The binder covered a mixed surface on the 4-hydroxybenzoyl-CoA thioesterase of Alicyclobacillus: a largely hydrophobic strand edge, with helices beside it presenting aromatic, polar and charged side chains. The binder, a 92-residue miniprotein, met this surface mainly with three strands and its third helix.

Target sequence: MKSNTIRYRIRWGDTDAAGIVFYPNYFHWFDMATHEFFRSIGLTVTQLMDEGVVLPILNATSDFKMPLYYDDEVEVRSNISEVRNKSFRIDHVVVRGSDVTGLGSEWRAWVSRTGEKFAAEPIPDYVRELFGH

Starting binder: MTKEEVKQKLTDALQPEVDALAKETGLKFELEVRDNRDESEGKDLVAVWVYRYKDGKITSMMAVNLLEYLKDEKEADEAIDLVIDLMDYSFN

Nothing here was measured: the structures were predicted, and each effect on binding reflects how a model judged the interface. Each step made substitutions in the parent sequence, meaning the best binder up to that point. Residues belong to the binder unless identified as the target's.

The first step combined Ala63Leu, Val64Ile and Lys74Glu, and computed binding fell sharply. In the parent's third strand, Ala63 made a backbone hydrogen bond with target Ile57, while Val64 lay against target Val54 and Pro56. Lys74, in the third helix, formed a salt bridge with target Glu116. The variant could not be placed reliably, so crowding at the strand edge and repulsion between glutamates were only possible explanations.

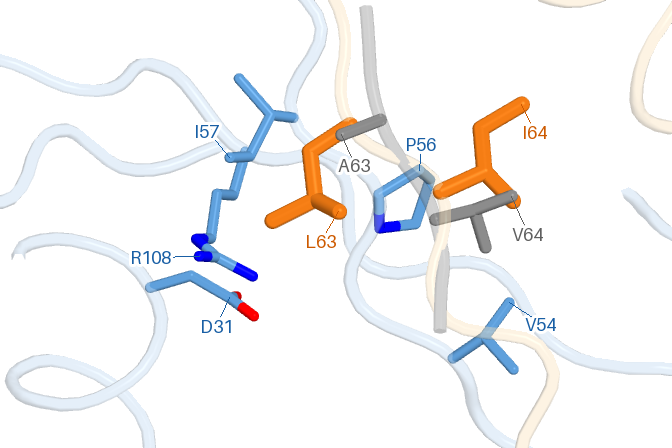
Ala63Leu and Val64Ile are overlaid on the parent pose, with old side chains gray, new ones orange and target residues, including Val54, Pro56 and Ile57, blue. Dashes in these pictures mark polar contacts in a single prediction; the text goes by what most predictions agree on, which may be fewer bonds.

Arg34Lys, Val64Lys and Glu78Ala together ranked far worse. Arg34, in the first strand, had rested on target His28, and Glu78, in the third helix, had paired with target Arg113. No dependable complex emerged. Putting lysine into valine's hydrophobic surroundings may have been costly, but its effect was not isolated.

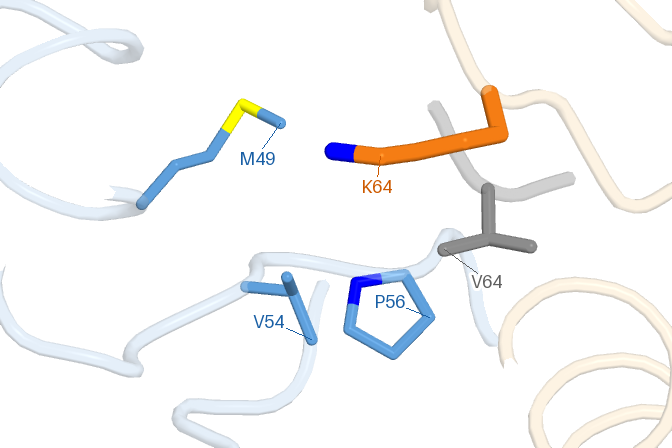
Val64Lys is shown with target Met49, Val54 and Pro56.

With Met62Phe in the third strand and Glu68His and Tyr69Phe in the second helix, the modelled interaction got weaker. The new side chains at most grazed the target. Elsewhere, Asn65 gained contact with target Met49, but Asn36 lost its hydrogen bond to target Asp31, suggesting an indirect cost.

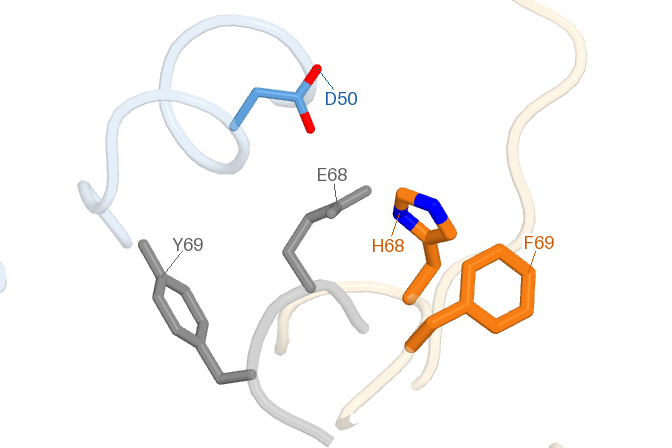
Tyr69Phe and Glu68His appear with target Asp50, the old binder overlaid on the new pose.

Lys74Leu, Glu78Val and Leu86Val, all in the third helix, were computed to be strongly unfavorable. They removed the charges that had paired with target Glu116 and Arg113 and shortened a side chain touching target Pro56. Valine also suits helices poorly, which may have contributed, though the binding geometry was left uncertain.

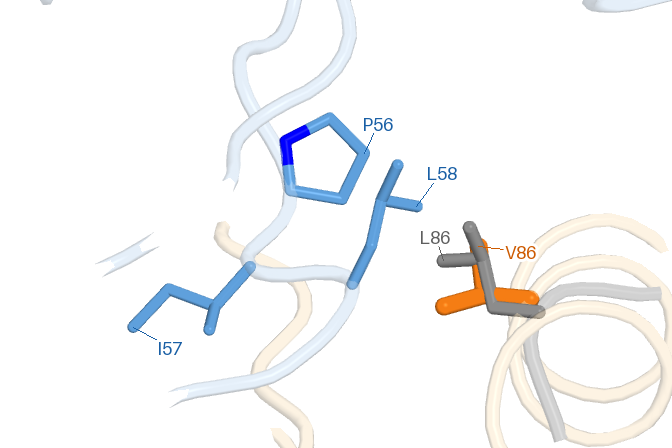
Leu86Val is overlaid on the parent pose beside target Pro56, Ile57 and Leu58.

Tyr51Trp, alone in the second strand, was expected to enhance affinity. Tyrosine had hydrogen bonded to target His28, whereas tryptophan packed against target Pro24, Phe27 and His28. Covering this cluster of rings with a broad indole was apparently worth more than the hydrogen bond. The variant became the parent sequence.

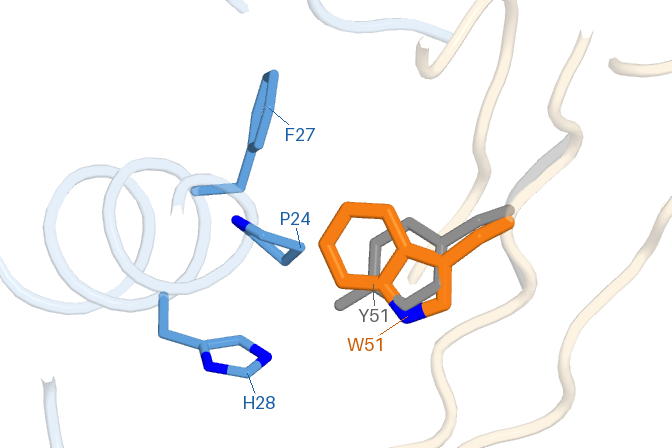
Tyr51Trp is shown with target Pro24, Phe27 and His28.

Val64Glu came next, and computed binding went down steeply. Valine had nestled against target Val54 and Pro56, and its replacement left no trustworthy pose. In this parent, the likely problem was a carboxylate facing nonpolar side chains that could not replace its hydrogen bonds to water.

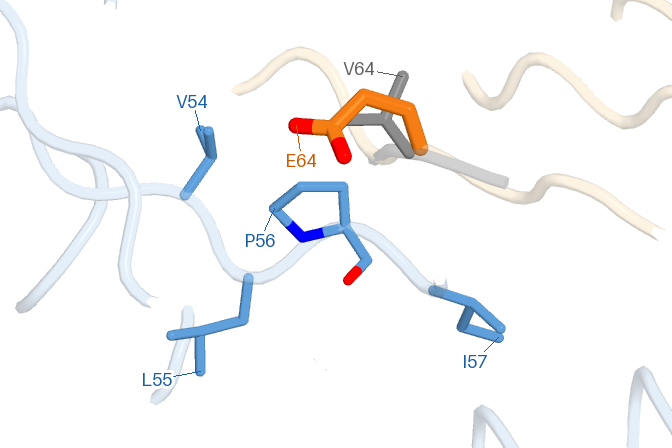
Val64Glu is overlaid on the parent pose near target Val54, Leu55, Pro56 and Ile57.

Asn65Gln, in the third strand, ranked worse. Asparagine had hydrogen bonded to target Asp31 and His35. Glutamine, a methylene longer, kept the bond to the aspartate but only leaned on the histidine. That loss may have mattered in this arrangement, despite a new contact between Leu45 and target Thr46.

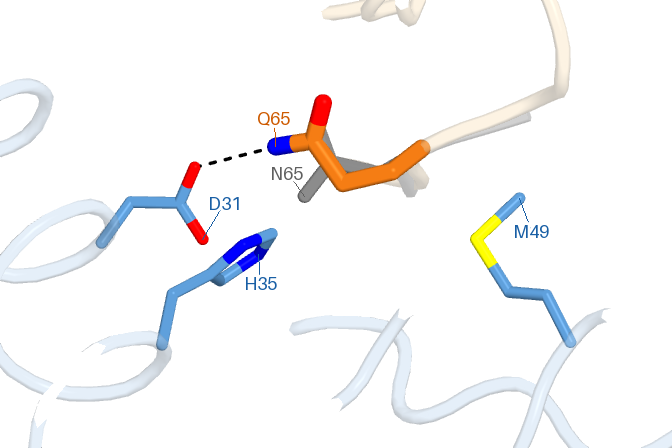
Asn65Gln appears with target Asp31, His35 and Met49.

Thr59Ser, Val64Glu and Glu78Ala made the modelled interaction much weaker. Thr59, in the third strand, had no lasting target contact, while Glu78 had sat between an attractive target Arg113 and a repulsive target Glu116. The pose was unresolved, as with Val64Glu alone, so that substitution could have accounted for the result.

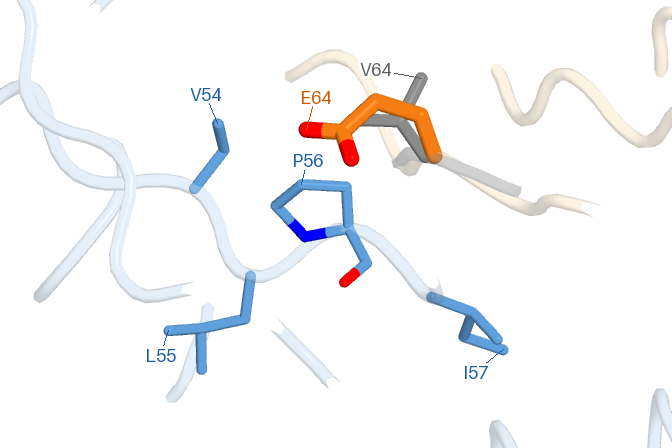
Val64Glu is superimposed on the parent pose with target Val54, Pro56 and Ile57.

Pairing Glu41Asp with Val64Glu was expected to reduce affinity greatly. From its loop, Glu41 had formed a salt bridge with target Arg39 and hydrogen bonds with target Thr44 and Thr46. Aspartate has less reach, but with Val64Glu present and no credible complex, its own effect could not be read.

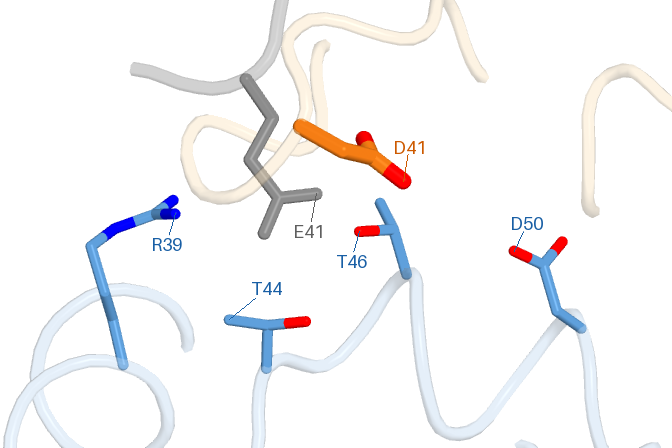
Glu41Asp is overlaid on the parent pose beside target Arg39, Thr44, Thr46 and Asp50.

A step combining Glu41Asp, Trp51Phe and Ala63Val ranked far below the parent sequence. It shortened the loop's acid, shrank the ring covering target Pro24, Phe27 and His28, and added a branched side chain at the pairing with target Ile57. Any of these might explain why the binder no longer found a clear position.

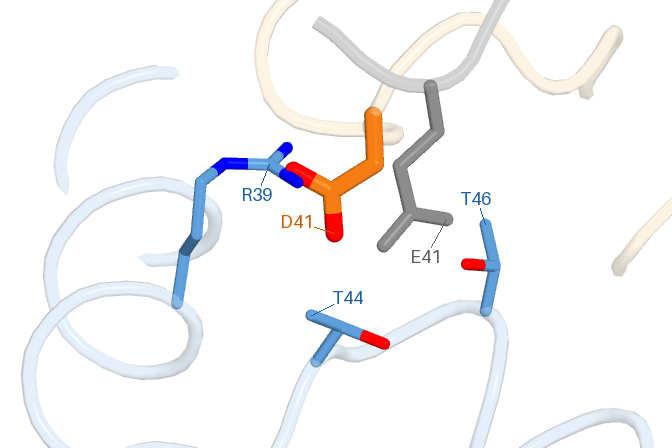
Glu41Asp is superimposed on the parent pose with target Arg39, Thr44 and Thr46.

Arg34His with Glu78Lys was computed to be highly unfavorable. Arg34 had both touched and hydrogen bonded to target His28, which a shorter histidine might not reach. Lysine reversed the charge that had paired with target Arg113. The predicted complex was too uncertain to confirm either explanation.

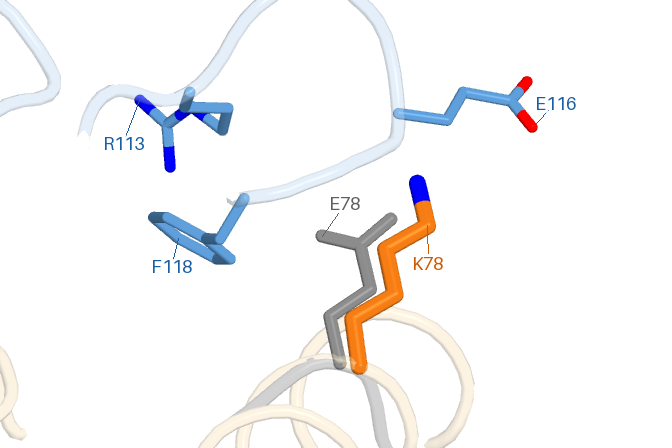
Glu78Lys is shown with target Arg113, Glu116 and Phe118.

Lys43Ile and Ala63Val sent computed binding far down. Lys43, in the second strand, had touched target Thr46 and formed a salt bridge with target Asp50, which isoleucine cannot make. Valine again added bulk beside target Ile57. All three variants that enlarged Ala63 lacked a reliable pose, hinting at limited room there, although each carried other substitutions.

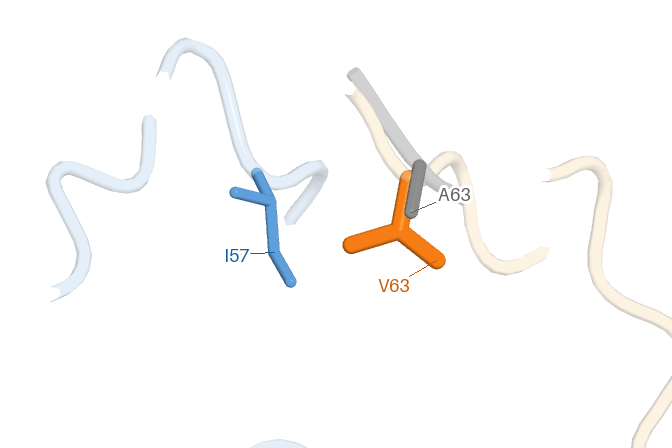
Ala63Val is overlaid on the parent pose next to target Ile57.

After Thr59Ser, Ser60Pro and Glu78Ala, computed binding went up. Ser60, in the third strand, had only brushed target Asn59. Proline instead settled against target Phe27 and Ala60, which Ile58 and Met61 respectively ceased to pack against, while Ser59 made only light contact. Ala78 gave up the salt bridge to target Arg113, escaped the like charge of target Glu116 and met target Phe118. Compact nonpolar contacts plausibly helped, although no substitution could be credited alone. All three were carried forward.

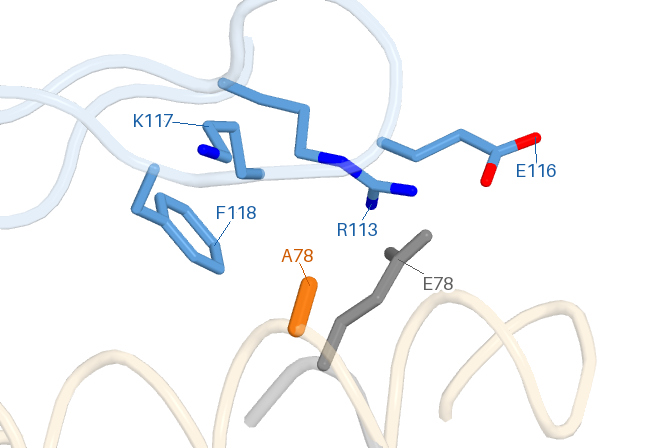
Glu78Ala appears with target Arg113, Glu116, Lys117 and Phe118.

Asn65Gln, Leu66Asp and Asp77Asn ranked better and entered the parent sequence. Their own contacts did not explain why: Gln65 lost asparagine's hydrogen bond to target Asp31, Asp66 brought a like charge near target Asp50, and position 77, in the third helix, stayed off the target. However, the backbone bond to target Ile57 passed from Ala63 to Met62, suggesting that the third strand had slipped by one residue. Arg34 and Asn36 also gained hydrogen bonds to target His28 and Asp31, respectively. This rearrangement may have accommodated a glutamine that had ranked worse alone.

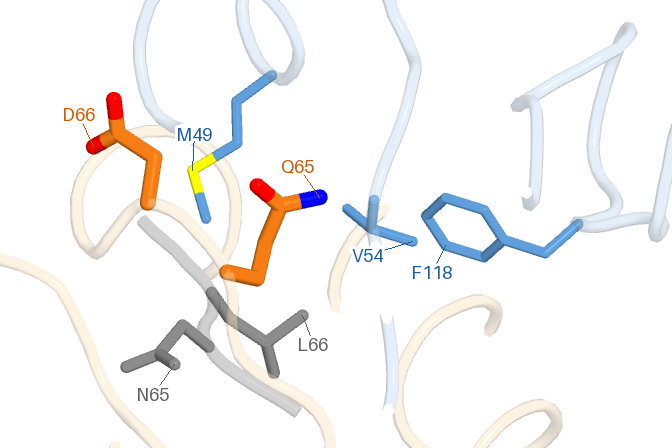
Asn65Gln and Leu66Asp are shown with target Met49, Val54 and Phe118, the old binder overlaid on the new pose.

Val64Glu, tried alone in this parent, was expected to reduce affinity sharply. Valine now rested on target Met49 instead of Val54 and Pro56. Its partner was still nonpolar, so a charge may again have been hard to accommodate, but no convincing complex was available to show it.

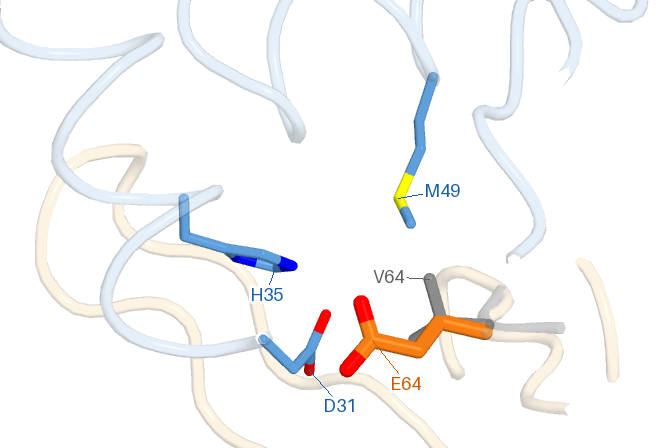
Val64Glu is superimposed on the parent pose with target Asp31, His35 and Met49.

When Val64Glu came with Ala79Phe, the modelled interaction got stronger, and both were kept. Glu64 retained the contact with target Met49 and hydrogen bonded to target His35, despite lying near the negative target Asp31. Elsewhere, Glu41 stopped packing against target Thr46. Comparison with the preceding step showed that Ala79Phe made the difference, yet this third-helix position only skimmed target Phe118 before and after. The contacts left the rescue unexplained, though the larger ring might have steadied the binder's own fold.

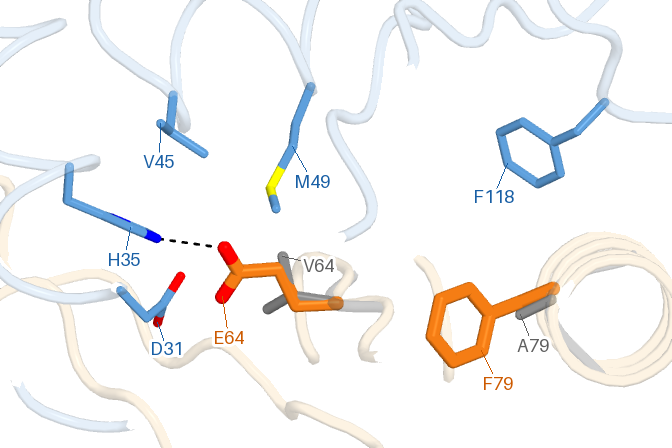
Val64Glu and Ala79Phe appear with target Asp31, His35, Val45, Met49 and Phe118.

Arg34Tyr, Met61Asp and Leu82Met were computed to be very unfavorable. They replaced the arginine bonded to target His28, put a charge where methionine had lightly touched target Ile57 and Leu58, and altered a third-helix side chain lying on target Val111 and Phe118. With the binder's placement in doubt, these possible costs could not be separated.

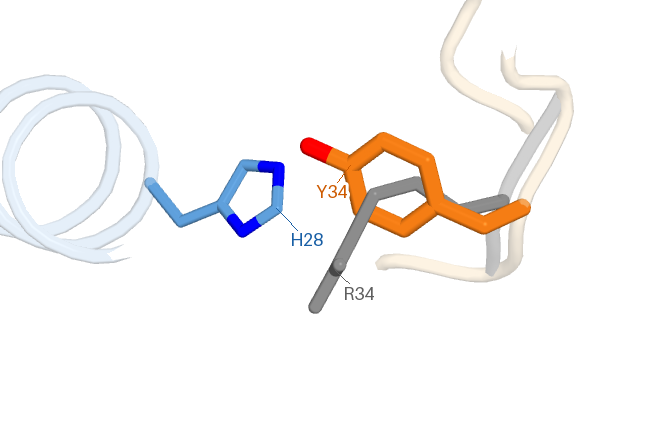
Arg34Tyr is overlaid on the parent pose beside target His28.

Trp51Tyr, Met62Gln and Asp66Leu left computed binding essentially unchanged. Tyrosine kept contact with target Pro24 but traded packing against Phe27 and His28 for a hydrogen bond to the histidine. Gln62 preserved the pairing with target Ile57 and added a hydrogen bond to target Asp31. Leu66 met target Thr46 and Met49 and removed one like charge near target Asp50, though Glu68 introduced another. Gains and losses may have cancelled, and the parent sequence was retained.

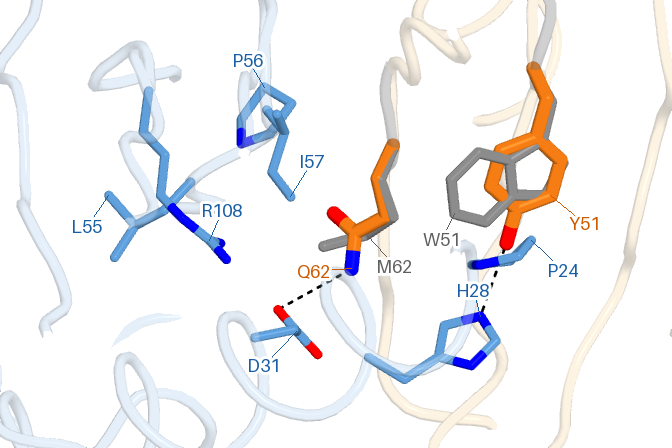
Met62Gln and Trp51Tyr are shown with target residues including Pro24, His28, Asp31 and Ile57.

Arg34Asn, Leu45Phe and Glu64Gln ranked much worse. They shortened the side chain reaching target His28, enlarged the second-strand residue lying against target Thr46 and Met49, and neutralized the acid bonded to target His35. Lost reach or crowding could have been responsible, but the pose was too uncertain to tell.

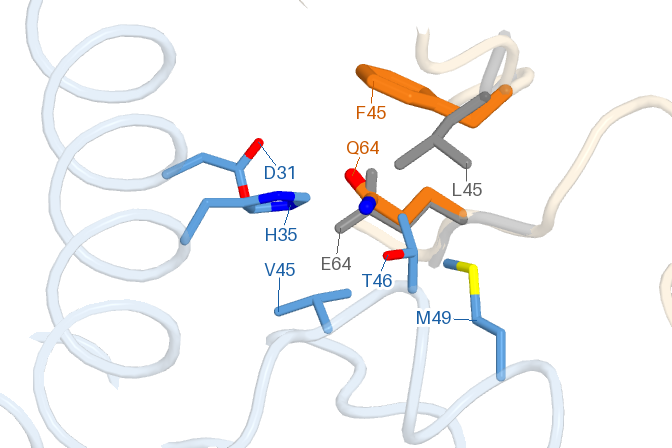
Glu64Gln and Leu45Phe are superimposed on the parent pose with target Asp31, His35, Val45, Thr46 and Met49.

The best design overall came from the step pairing Val64Glu with Ala79Phe. It also carried Tyr51Trp, Thr59Ser, Ser60Pro, Asn65Gln, Leu66Asp, Asp77Asn and Glu78Ala. It ranked far better than the starting binder, and its interface was predicted with confidence.

Final binder: MTKEEVKQKLTDALQPEVDALAKETGLKFELEVRDNRDESEGKDLVAVWVWRYKDGKISPMMAEQDLEYLKDEKEANAFIDLVIDLMDYSFN

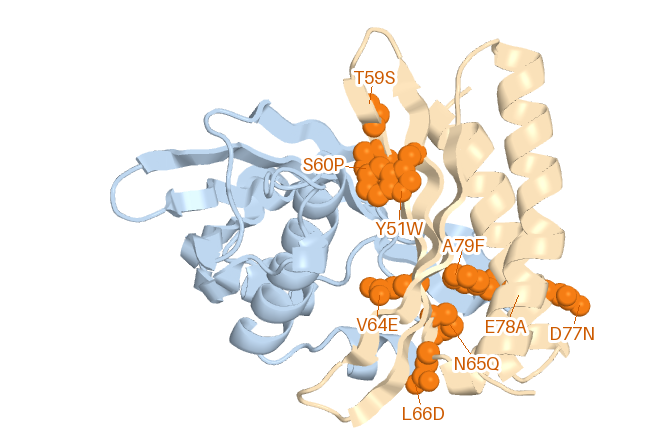
The whole final complex is shown with the target pale blue, the binder pale orange and the side chains that differ from the start as orange spheres.

Against this target, the predictions favored broad aromatic cover of target Pro24, Phe27 and His28, supplied by Trp49 and Trp51 and bordered by nonpolar Ile58 and Pro60. They also favored a third strand paired through its backbone with target Ile57, and a nonpolar helix face, with Ala78, Leu82, Leu86 and Tyr89 spanning target Phe118, Val111, Pro56 and Leu58. Around these sat matched polar partners: Glu32 and Arg34 for target His28, Asn36 for target Asp31, Asp38 and Glu41 for target Arg39, Lys43 and Tyr69 for target Asp50, and Glu75 for target Arg113.

The predictions disfavored a charge at position 64 while it faced target Val54 and Pro56, accepting glutamate only after the strand had shifted and only alongside Phe79. Variants that replaced Arg34, enlarged Ala63 or shortened Glu41 consistently ranked far worse, so those substitutions are best avoided, though none was tested alone.